Designing a minibinder against a gammaproteobacterial phosphohistidine phosphatase

This site poses a problem of mixed chemistry: carboxylates, which are costly to strip of water, lie among hydrophobic side chains and an arginine. The target is a phosphohistidine phosphatase, or possibly one domain of it, from unclassified Gammaproteobacteria, and the binder is a helical protein of 89 residues. All structures and binding effects here are predicted by computation, and none is measured.

Target sequence: MCKDERDLIIVRHAQAEPIAYSGLDFDRTLTGLGEEHAILMARRVMSYDLKIDRFLCSPAIRTKMTALAFSREIGFQENEILYLDELYEGTFQDYLNVLSTLAKNATIIIGHNPAVQDLGNWLCGRHFQDFPPSGMMHLRSSLNQIGNISESDGILLRFEYPEIFKS

Starting binder: SIEELVEEIAEEIAKLIEEFEVDIEDEIDVEFLKNEFEEALEEQEELGFDTDNKIIKRSAFMTALRKYFGSRLTQEQWRRLRELIKAFL

Predicted complex (target, then binder):
């Protein structure tokens, strides 16, 4: 891998319950299947042979639960996960701003549709029609700084989601 | 200062809450918000982040507000509160 290349892993939170007891969308939790899928996809990250050095996450409970499953499986310290309000109900431009400021050499960002789908499509120049729960895009940029990313600047290395791994 | 900033934001929050017509205390607990905000910022500073960064500040303050108001606000009231914080910070 070129020393100047940067990796970005875009994750949509795992399957979530349709409602929370509080009535707030923010508080929706993962389903049991969602928790299983988060672990499955976290183990896929281990196979990418990357040293993850930045973990960005929406503060919603479903994204937080997804992030904790990931951090446990890949050995990322839970207290180093950044929970950023900009990623909750934000646009893909909000996600780009976050990345331009806070991304490092190998960044995981966990968020919500439609923003994660729009972000992934914009960066890699594709028009995927679906980004399922626990879906995960791995992009690589030849530029040293994420903040200088132009449309279609990311090379799509893989797009994985739980349905690929049905037994 | 952080205390002056929190006091100014709390005044704006109080004005907004009057529009909500919800059963919330007459006065915002500035000490609670200040302590939670400072704690969140200190955690970020220990990790090497620039705590003058707007994304960091907004996130830290929204964390404090989530702890303070929780489910006492509706989804739409949360959106209005978030917009206030984004405009102020």
């Amino acid at each position: 891998m070129c020393k100047d290349e940067r990796d970005l892993i875009i994750v949509r939170h795992a399957q979530a319950e349709p409602i929370a007891y509080s009535g707030l969308d923010f508080d929706r939790t993962l389903t049991g299947l969602g928790e299983e899928h988060a672990i499955l996809m976290a183990r896929r990250v281990m196979s990418y042979d990357l040293k993850i050095d930045r973990f960005l996450c929406s503060p919603a409970i479903r994204t937080k639960m997804t992030a904790l499953a990931f951090s446990r499986e890949i050995g990322f310290q839970e207290n180093e996960i950044l929970y950023l309000d900009e990623l909750y109900e934000g646009t893909f431009q909000d996600y780009l701003n976050v990345l331009s400021t806070l991304a490092k050499n190998a960044t995981i960002i966990i968020g919500h549709n439609p923003a994660v789908q729009d972000l992934g499509n914009w960066l890699c120049g594709r028009h995927f029609q679906d980004f399922p729960p626990s879906g995960m895009m791995h992009l690589r940029s030849s530029l040293n700084q994420i903040g200088n990313i132009s449309e279609s600047d990311g090379i799509l290395l893989r797009f994985e989601y739980p349905e690929i791994f049905k037994s | 200062s952080i205390e002056e900033l929190v006091e100014e934001i709390a005044e704006e929050i109080a004005k907004l809450i009057e529009e909500f017509e919800v059963d919330i205390e007459d006065e915002i607990d500035v000490e609670f918000l200040k302590n939670e905000f400072e704690e969140a910022l200190e955690e970020q500073e220990e990790l090497g982040f620039d705590t003058d960064n707007k994304i960091i500040k907004r996130s830290a303050f929204m964390t404090a507000l989530r702890k303070y108001f929780g489910s006492r606000l509706t989804q739409e009231q949360w959106r209005r509160l978030r917009e206030l914080i984004k405009a102020f910070l």

Each design mutates the incumbent, the best binder so far, and is compared with it. Target residues are always marked as such; all others belong to the binder.

Problem 1. On helix 3, Arg58 forms a salt bridge with target Glu86 and Met62 rests against target Asp85. On helix 4, Gln75 hydrogen-bonds to target Tyr88, Glu89 and the Asp25 backbone. What do Arg58Glu, Met62Lys and Gln75Ala do together? Solution. They are computed to be strongly unfavorable, and no reliable binding pose emerges. Reversing the charge beside target Glu86 and deleting a hydrogen-bonding amide are both plausible causes.

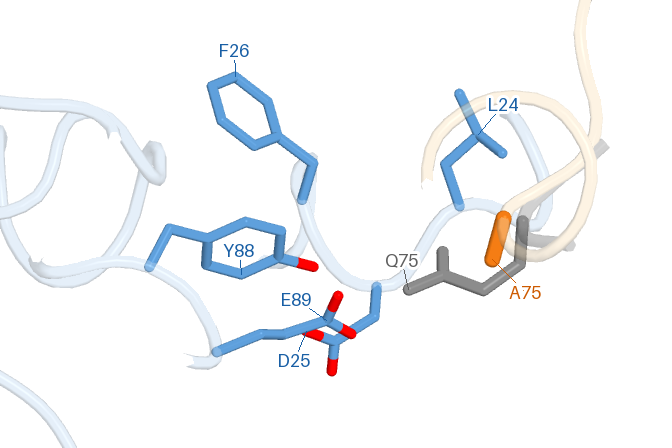
Gln75Ala, overlaid on the incumbent's pose near target Asp25, Tyr88 and Glu89, with the old side chain gray, the new one orange and target residues blue. In every panel, a dashed line is a polar contact in that particular model; the text follows the consensus of the predictions, so the two can differ.

Problem 2. Arg66 on helix 3 lies against target Phe26. Arg82 on helix 4 pairs with target Asp85 and Glu89 and hydrogen-bonds to the backbone of target Asp85 and Tyr88. How do Arg66Lys, Gln75Asn and Arg82Met fare? Solution. The computed effect is very unfavorable, leaving the binder's placement uncertain. Methionine cannot reproduce arginine's polar network, although the other mutations may share the blame.

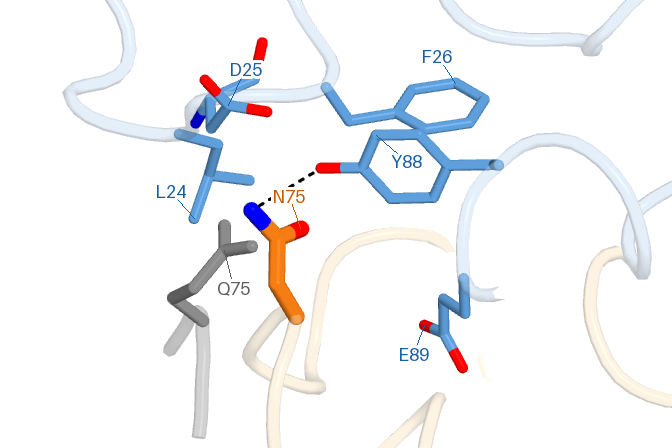
Gln75Asn beside target Asp25, Tyr88 and Glu89.

Problem 3. Loop residues Asn53 and Gly70 graze target Thr101 and Leu24, respectively, while Arg58 pairs with target Glu86. What follows from Asn53Asp, Arg58Leu and Gly70Leu? Solution. This combination is computed to be highly unfavorable, with no dependable pose. Leucine at 58 cannot form a salt bridge, but its effect is inseparable here from the loop changes.

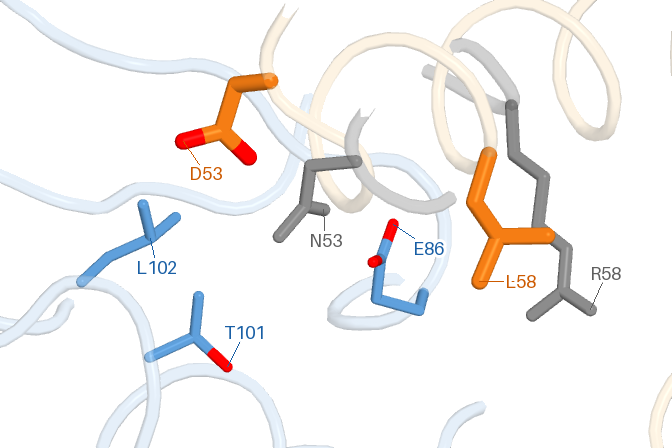
Arg58Leu and Asn53Asp with target Glu86, Thr101 and Leu102.

Problem 4. Loop residue Phe49 touches target Arg54, Leu82 and Leu102, Gly70 skims target Leu24, and Arg79 on helix 4 forms a salt bridge with target Glu89. What is expected of Phe49Tyr, Gly70Arg and Arg79Lys? Solution. The design is computed to be unfavorable. Tyr49 keeps only target Leu82, Arg70 still skims target Leu24, Lys79 finds no lasting partner, and Leu47 leaves target Glu80. Positive charge alone may be insufficient at 79, since lysine lacks arginine's reach and broad hydrogen-bonding group.

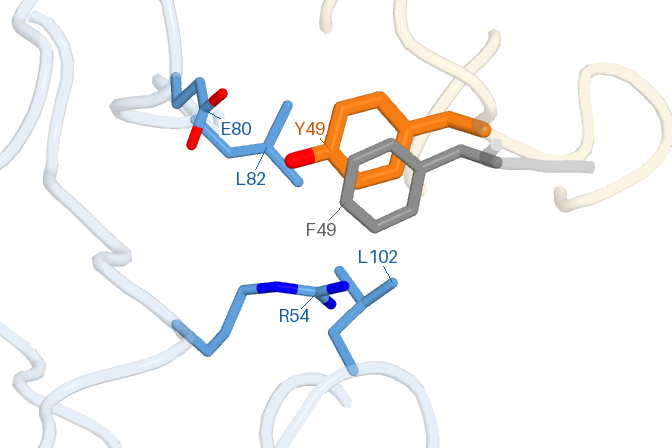
Phe49Tyr among target Arg54, Leu82 and Leu102.

Problem 5. Ser59 on helix 3 sits against target Leu84 and hydrogen-bonds to the backbone of target Asp85. Met62 also touches that aspartate, and Asn53 brushes target Thr101. What happens with Asn53Thr, Ser59Leu and Met62Tyr? Solution. The result is computed to be severely unfavorable, and the complex is no longer placed reliably. Two larger side chains may crowd this stretch, and leucine has no hydroxyl to offer the backbone.

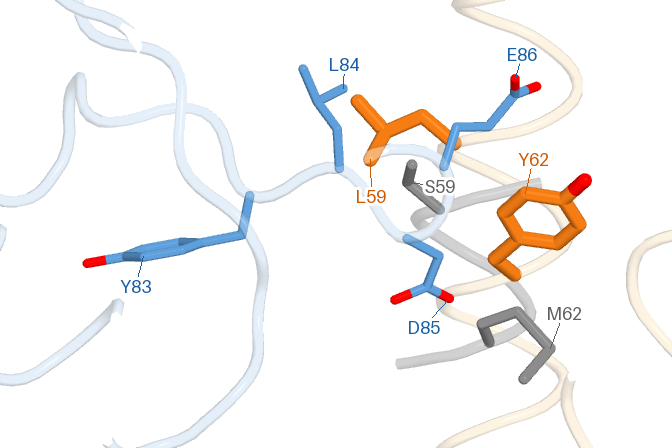
Ser59Leu and Met62Tyr near target Leu84 and Asp85.

Problem 6. Leu47 on helix 2 contacts target Glu80, Arg79 pairs with target Glu89, and Arg82 with target Asp85 and Glu89. How do Leu47His, Arg79Glu and Arg82Ala compare with the incumbent? Solution. They are computed to be unfavorable. His47 touches target Asn79 and Glu80 and hydrogen-bonds to the former's backbone. However, Glu79 puts negative charge beside target Glu89, and Ala82 makes no stable contact. The lost salt bridges probably outweigh the new bond.

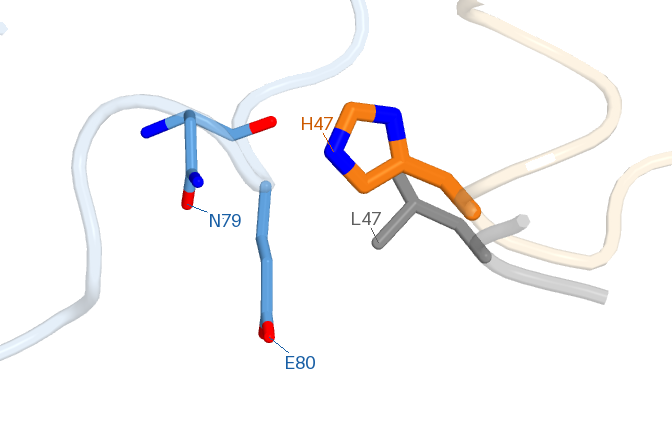
Leu47His beside target Asn79 and Glu80.

Problem 7. Ile55 on helix 3 nestles against target Glu86 and Val98. What does Ile55Lys do alone? Solution. It is computed to be strongly unfavorable, yielding no trustworthy pose. Despite the nearby glutamate, this position probably needs nonpolar packing, and a partly buried lysine would pay heavily for shedding water.

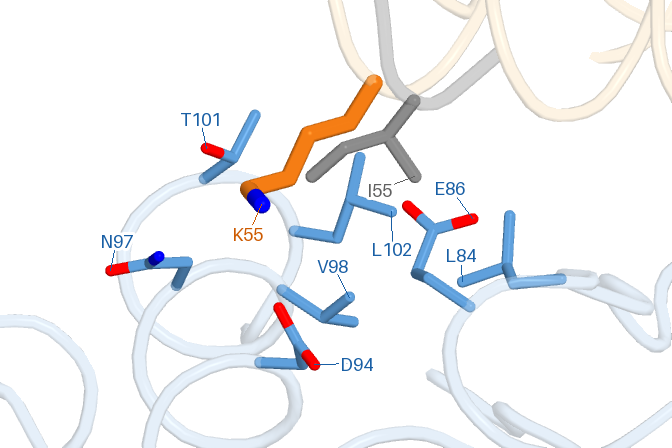
Ile55Lys among target Leu84, Glu86, Val98 and Leu102.

Problem 8. Gly70 makes only glancing contact with target Leu24. What is the effect of Gly70Leu by itself? Solution. The mutation is computed to be very unfavorable, with no convincing pose, so it could have accounted for design 3. The contacts do not explain why. Leucine's branched bulk may fit this loop poorly, whereas the flexible arginine in design 4 still permitted a pose.

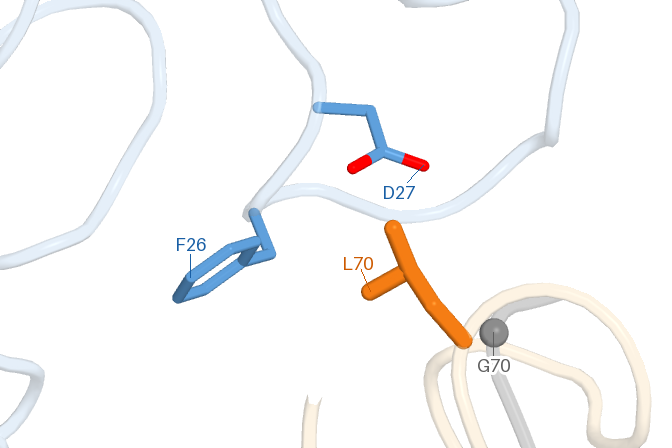
Gly70Leu, overlaid on the incumbent's pose near target Phe26 and Asp27.

Problem 9. Ser59 meets target Leu84 and Asp85, loop residue Leu73 brushes target Leu24, and Arg82 bridges target Asp85 and Glu89. What comes of Ser59Glu, Leu73Gln and Arg82Asn? Solution. Again the outcome is computed to be highly unfavorable, and the binder has no well-defined placement. Adding an acid while removing a base likely clashes with this acidic surface, though no mutation is isolated.

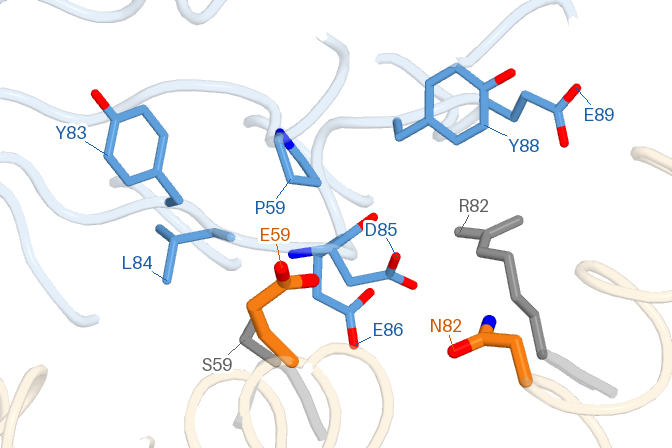
Arg82Asn and Ser59Glu, overlaid on the incumbent's pose near target Leu84, Asp85 and Glu89.

Problem 10. Phe49 contacts target Arg54, Leu82 and Leu102, loop residue Ser71 grazes target Ser22 and Leu24, and Gln75 bonds to target Asp25, Tyr88 and Glu89. How do Phe49Lys, Ser71Thr and Gln75Asp fare? Solution. They are computed to be roughly neutral, so the incumbent stays. Lys49 keeps target Leu82 but brings like charge near target Arg54. Thr71 and Asp75 lean on target Leu24, and Asp75 retains the backbone bond to target Asp25. Elsewhere, Ile55 reaches target Leu84 and Lys86 pairs with target Asp94. Gains may offset losses, and neither Phe49 nor Gln75 appears indispensable.

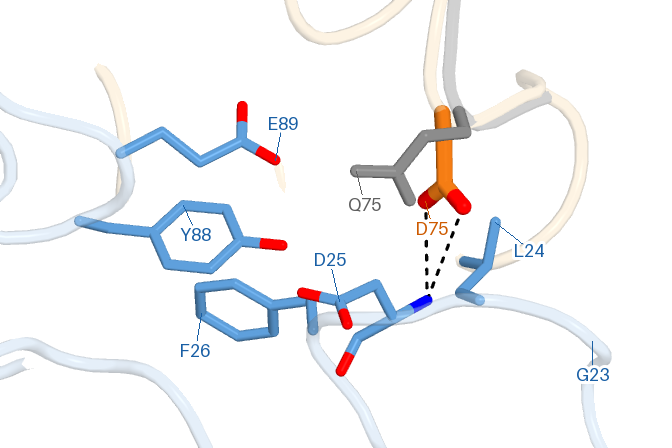
Gln75Asp near target Leu24, Asp25, Tyr88 and Glu89.

Problem 11. Ile85 on helix 4 has no persistent target contact. What does Ile85Val change? Solution. Its computed effect is about neutral, and it is not kept. Val85 is likewise out of contact, which probably explains the tolerance, although Arg82 loses its backbone bonds to target Asp85 and Tyr88.

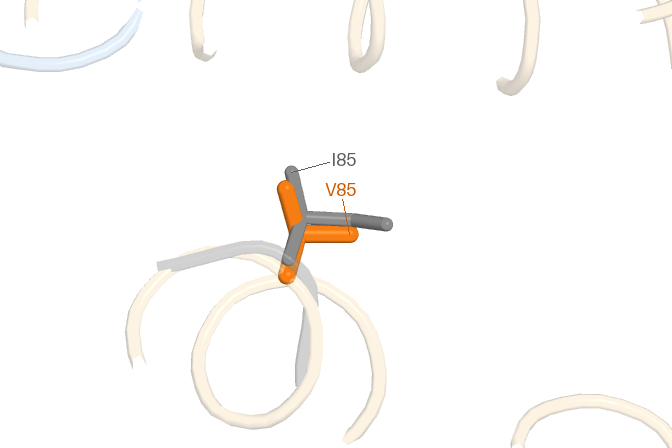
Ile85Val, with no target residue close enough to be drawn.

Problem 12. Ile55 lies against target Glu86 and Val98. What about Ile55Tyr? Solution. This is computed to be essentially neutral, and isoleucine stays. Tyr55 keeps both contacts and adds target Asn97. Asn53 gains a hydrogen bond to target Thr101 and Arg66 a salt bridge to target Asp85, while contacts with target Leu24, Asp25 and Leu102 are lost. An uncharged ring can apparently supply packing that lysine cannot.

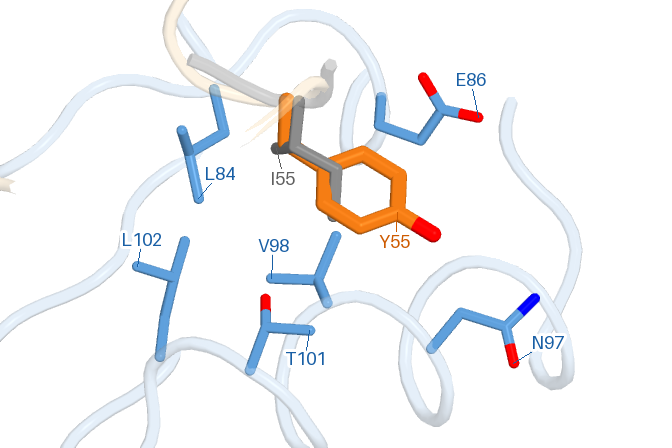
Ile55Tyr among target Glu86, Asn97 and Val98.

Problem 13. Phe49 rests on target Arg54, Leu82 and Leu102. What is the effect of Phe49Glu? Solution. The mutation is computed to be favorable, and this design becomes the incumbent. Glu49 forms a salt bridge with target Arg54 and still touches target Leu82, while Ile55 gains target Leu84. Charge pairing, which neither tyrosine nor lysine offers here, likely more than repays the lost ring.

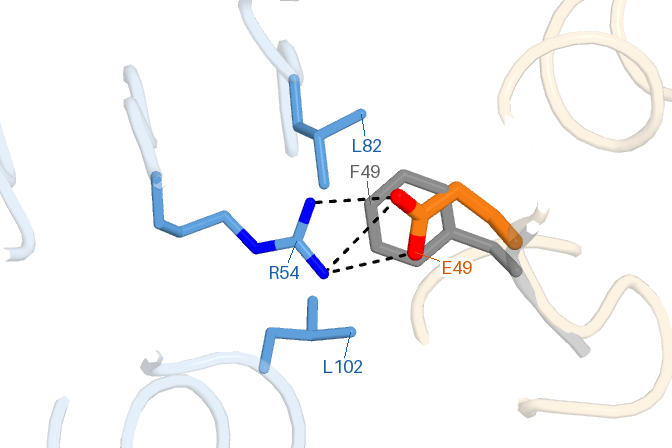
Phe49Glu beside target Arg54, Leu82 and Leu102.

Problem 14. In the incumbent, now carrying Glu49, Lys57 on helix 3 has no regular target partner. What does Lys57Gln do? Solution. The design is computed to be nearly neutral and is set aside. Gln57 also stays clear of the target, so charge here probably matters little. Trp78 loses its contact with target Leu24.

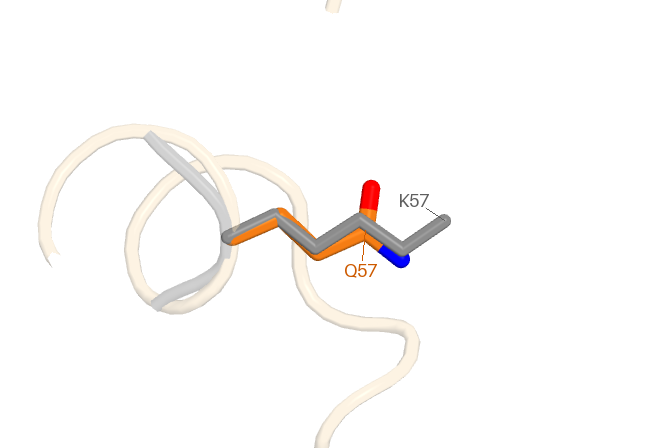
Lys57Gln, with no target residue near enough to be shown.

Problem 15. Ser71 grazes target Ser22 and Leu24, Arg79 pairs with target Glu89, and Arg82 with target Asp85 and Glu89. What results from Ser71His, Arg79Phe and Arg82Met? Solution. Together they are computed to be strongly unfavorable. His71 touches target Leu24 and hydrogen-bonds to target Asp27. Phe79 lies against target Glu89, and Met82 against target Asp85 and Glu86. Nonpolar side chains thus cover carboxylates without balancing their charge, the likeliest source of the penalty.

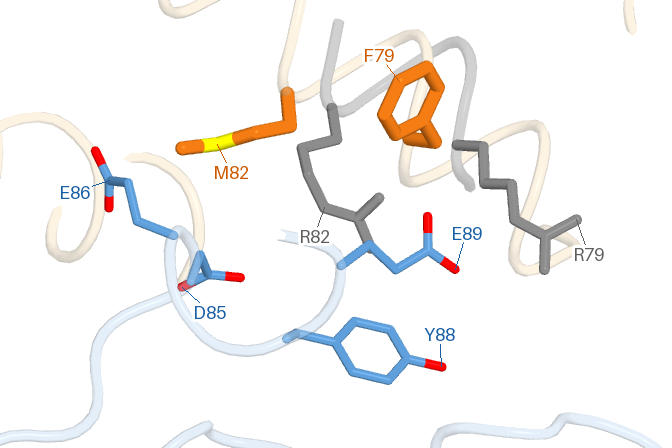
Arg82Met and Arg79Phe facing target Asp85, Glu86 and Glu89.

Problem 16. Phe37 on helix 2 and Ala64 on helix 3 make no sustained target contact, while Lys86 on helix 4 pairs with target Glu86. How do Phe37Met, Ala64Val and Lys86Arg fare? Solution. The set is computed to be favorable, and all three pass into the new incumbent. Arg86 bridges both target Asp85 and Glu86. Ile56 gains target Leu102, though contacts with target Leu24, Glu80 and Leu84 made by Trp78, Leu47 and Ile55 lapse. The extra salt bridge is an appealing explanation, but Met37 and Val64, still out of contact, could help through the binder's own packing.

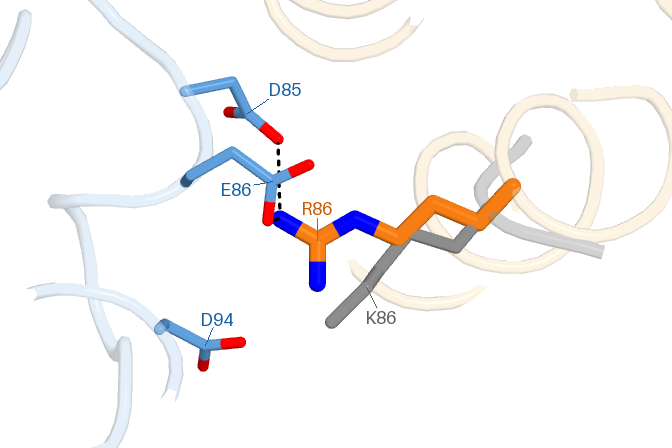
Lys86Arg near target Asp85, Glu86 and Asp94.

Problem 17. Ile56 on helix 3 now sits against target Leu102. What does Ile56Arg do? Solution. It is computed to be very unfavorable, and the incumbent stands. Arg56 contacts target Leu82 and Leu102, while Glu49 loses its hold on target Leu82. The arginine probably intrudes on a hydrophobic patch where its charge goes unsatisfied.

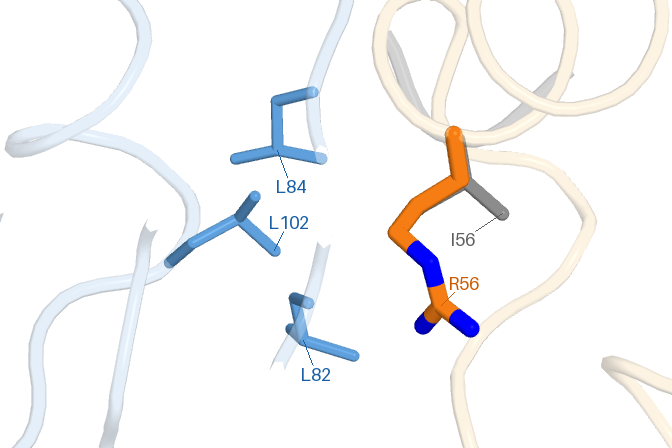
Ile56Arg among target Leu82, Leu84 and Leu102.

The best overall is design 16, which carries Phe37Met, Phe49Glu, Ala64Val and Lys86Arg. It is computed to be favorable relative to the start, and its interface is predicted with confidence.

Final binder: SIEELVEEIAEEIAKLIEEFEVDIEDEIDVEFLKNEMEEALEEQEELGEDTDNKIIKRSAFMTVLRKYFGSRLTQEQWRRLRELIRAFL

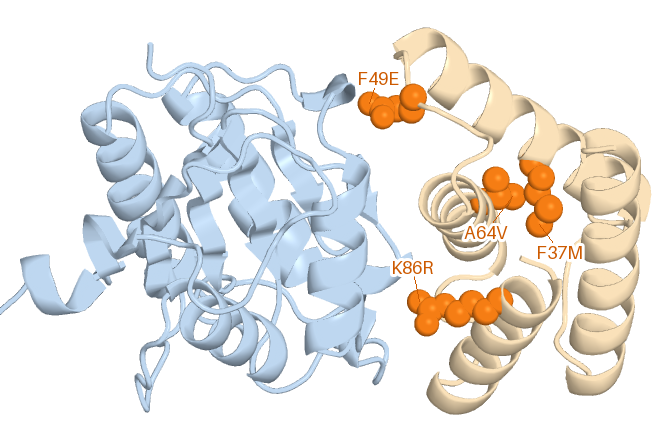
The final complex, with the target pale blue, the binder pale orange and side chains that differ from the start as orange spheres.

The predictions favor matching each part of this site separately. The acidic cluster of target Asp85, Glu86 and Glu89 suits arginines at binder positions 58, 79, 82 and 86, although these were mutated only in combinations. Target Arg54 favors glutamate at 49. Near target Val98 and Leu102, the models prefer uncharged packing: isoleucine or tyrosine at 55 and isoleucine at 56. The best design also retains the small Ser59 for its backbone bond to target Asp85, Met62 against that aspartate, Arg66 on target Phe26 and the polar Gln75 at target Glu89.

The predictions argue against lysine at 55, arginine at 56 and leucine in place of Gly70, each costly on its own. With less certainty, they also discourage bulk at 59, and acidic or nonpolar replacements for the arginines that face the target's carboxylates.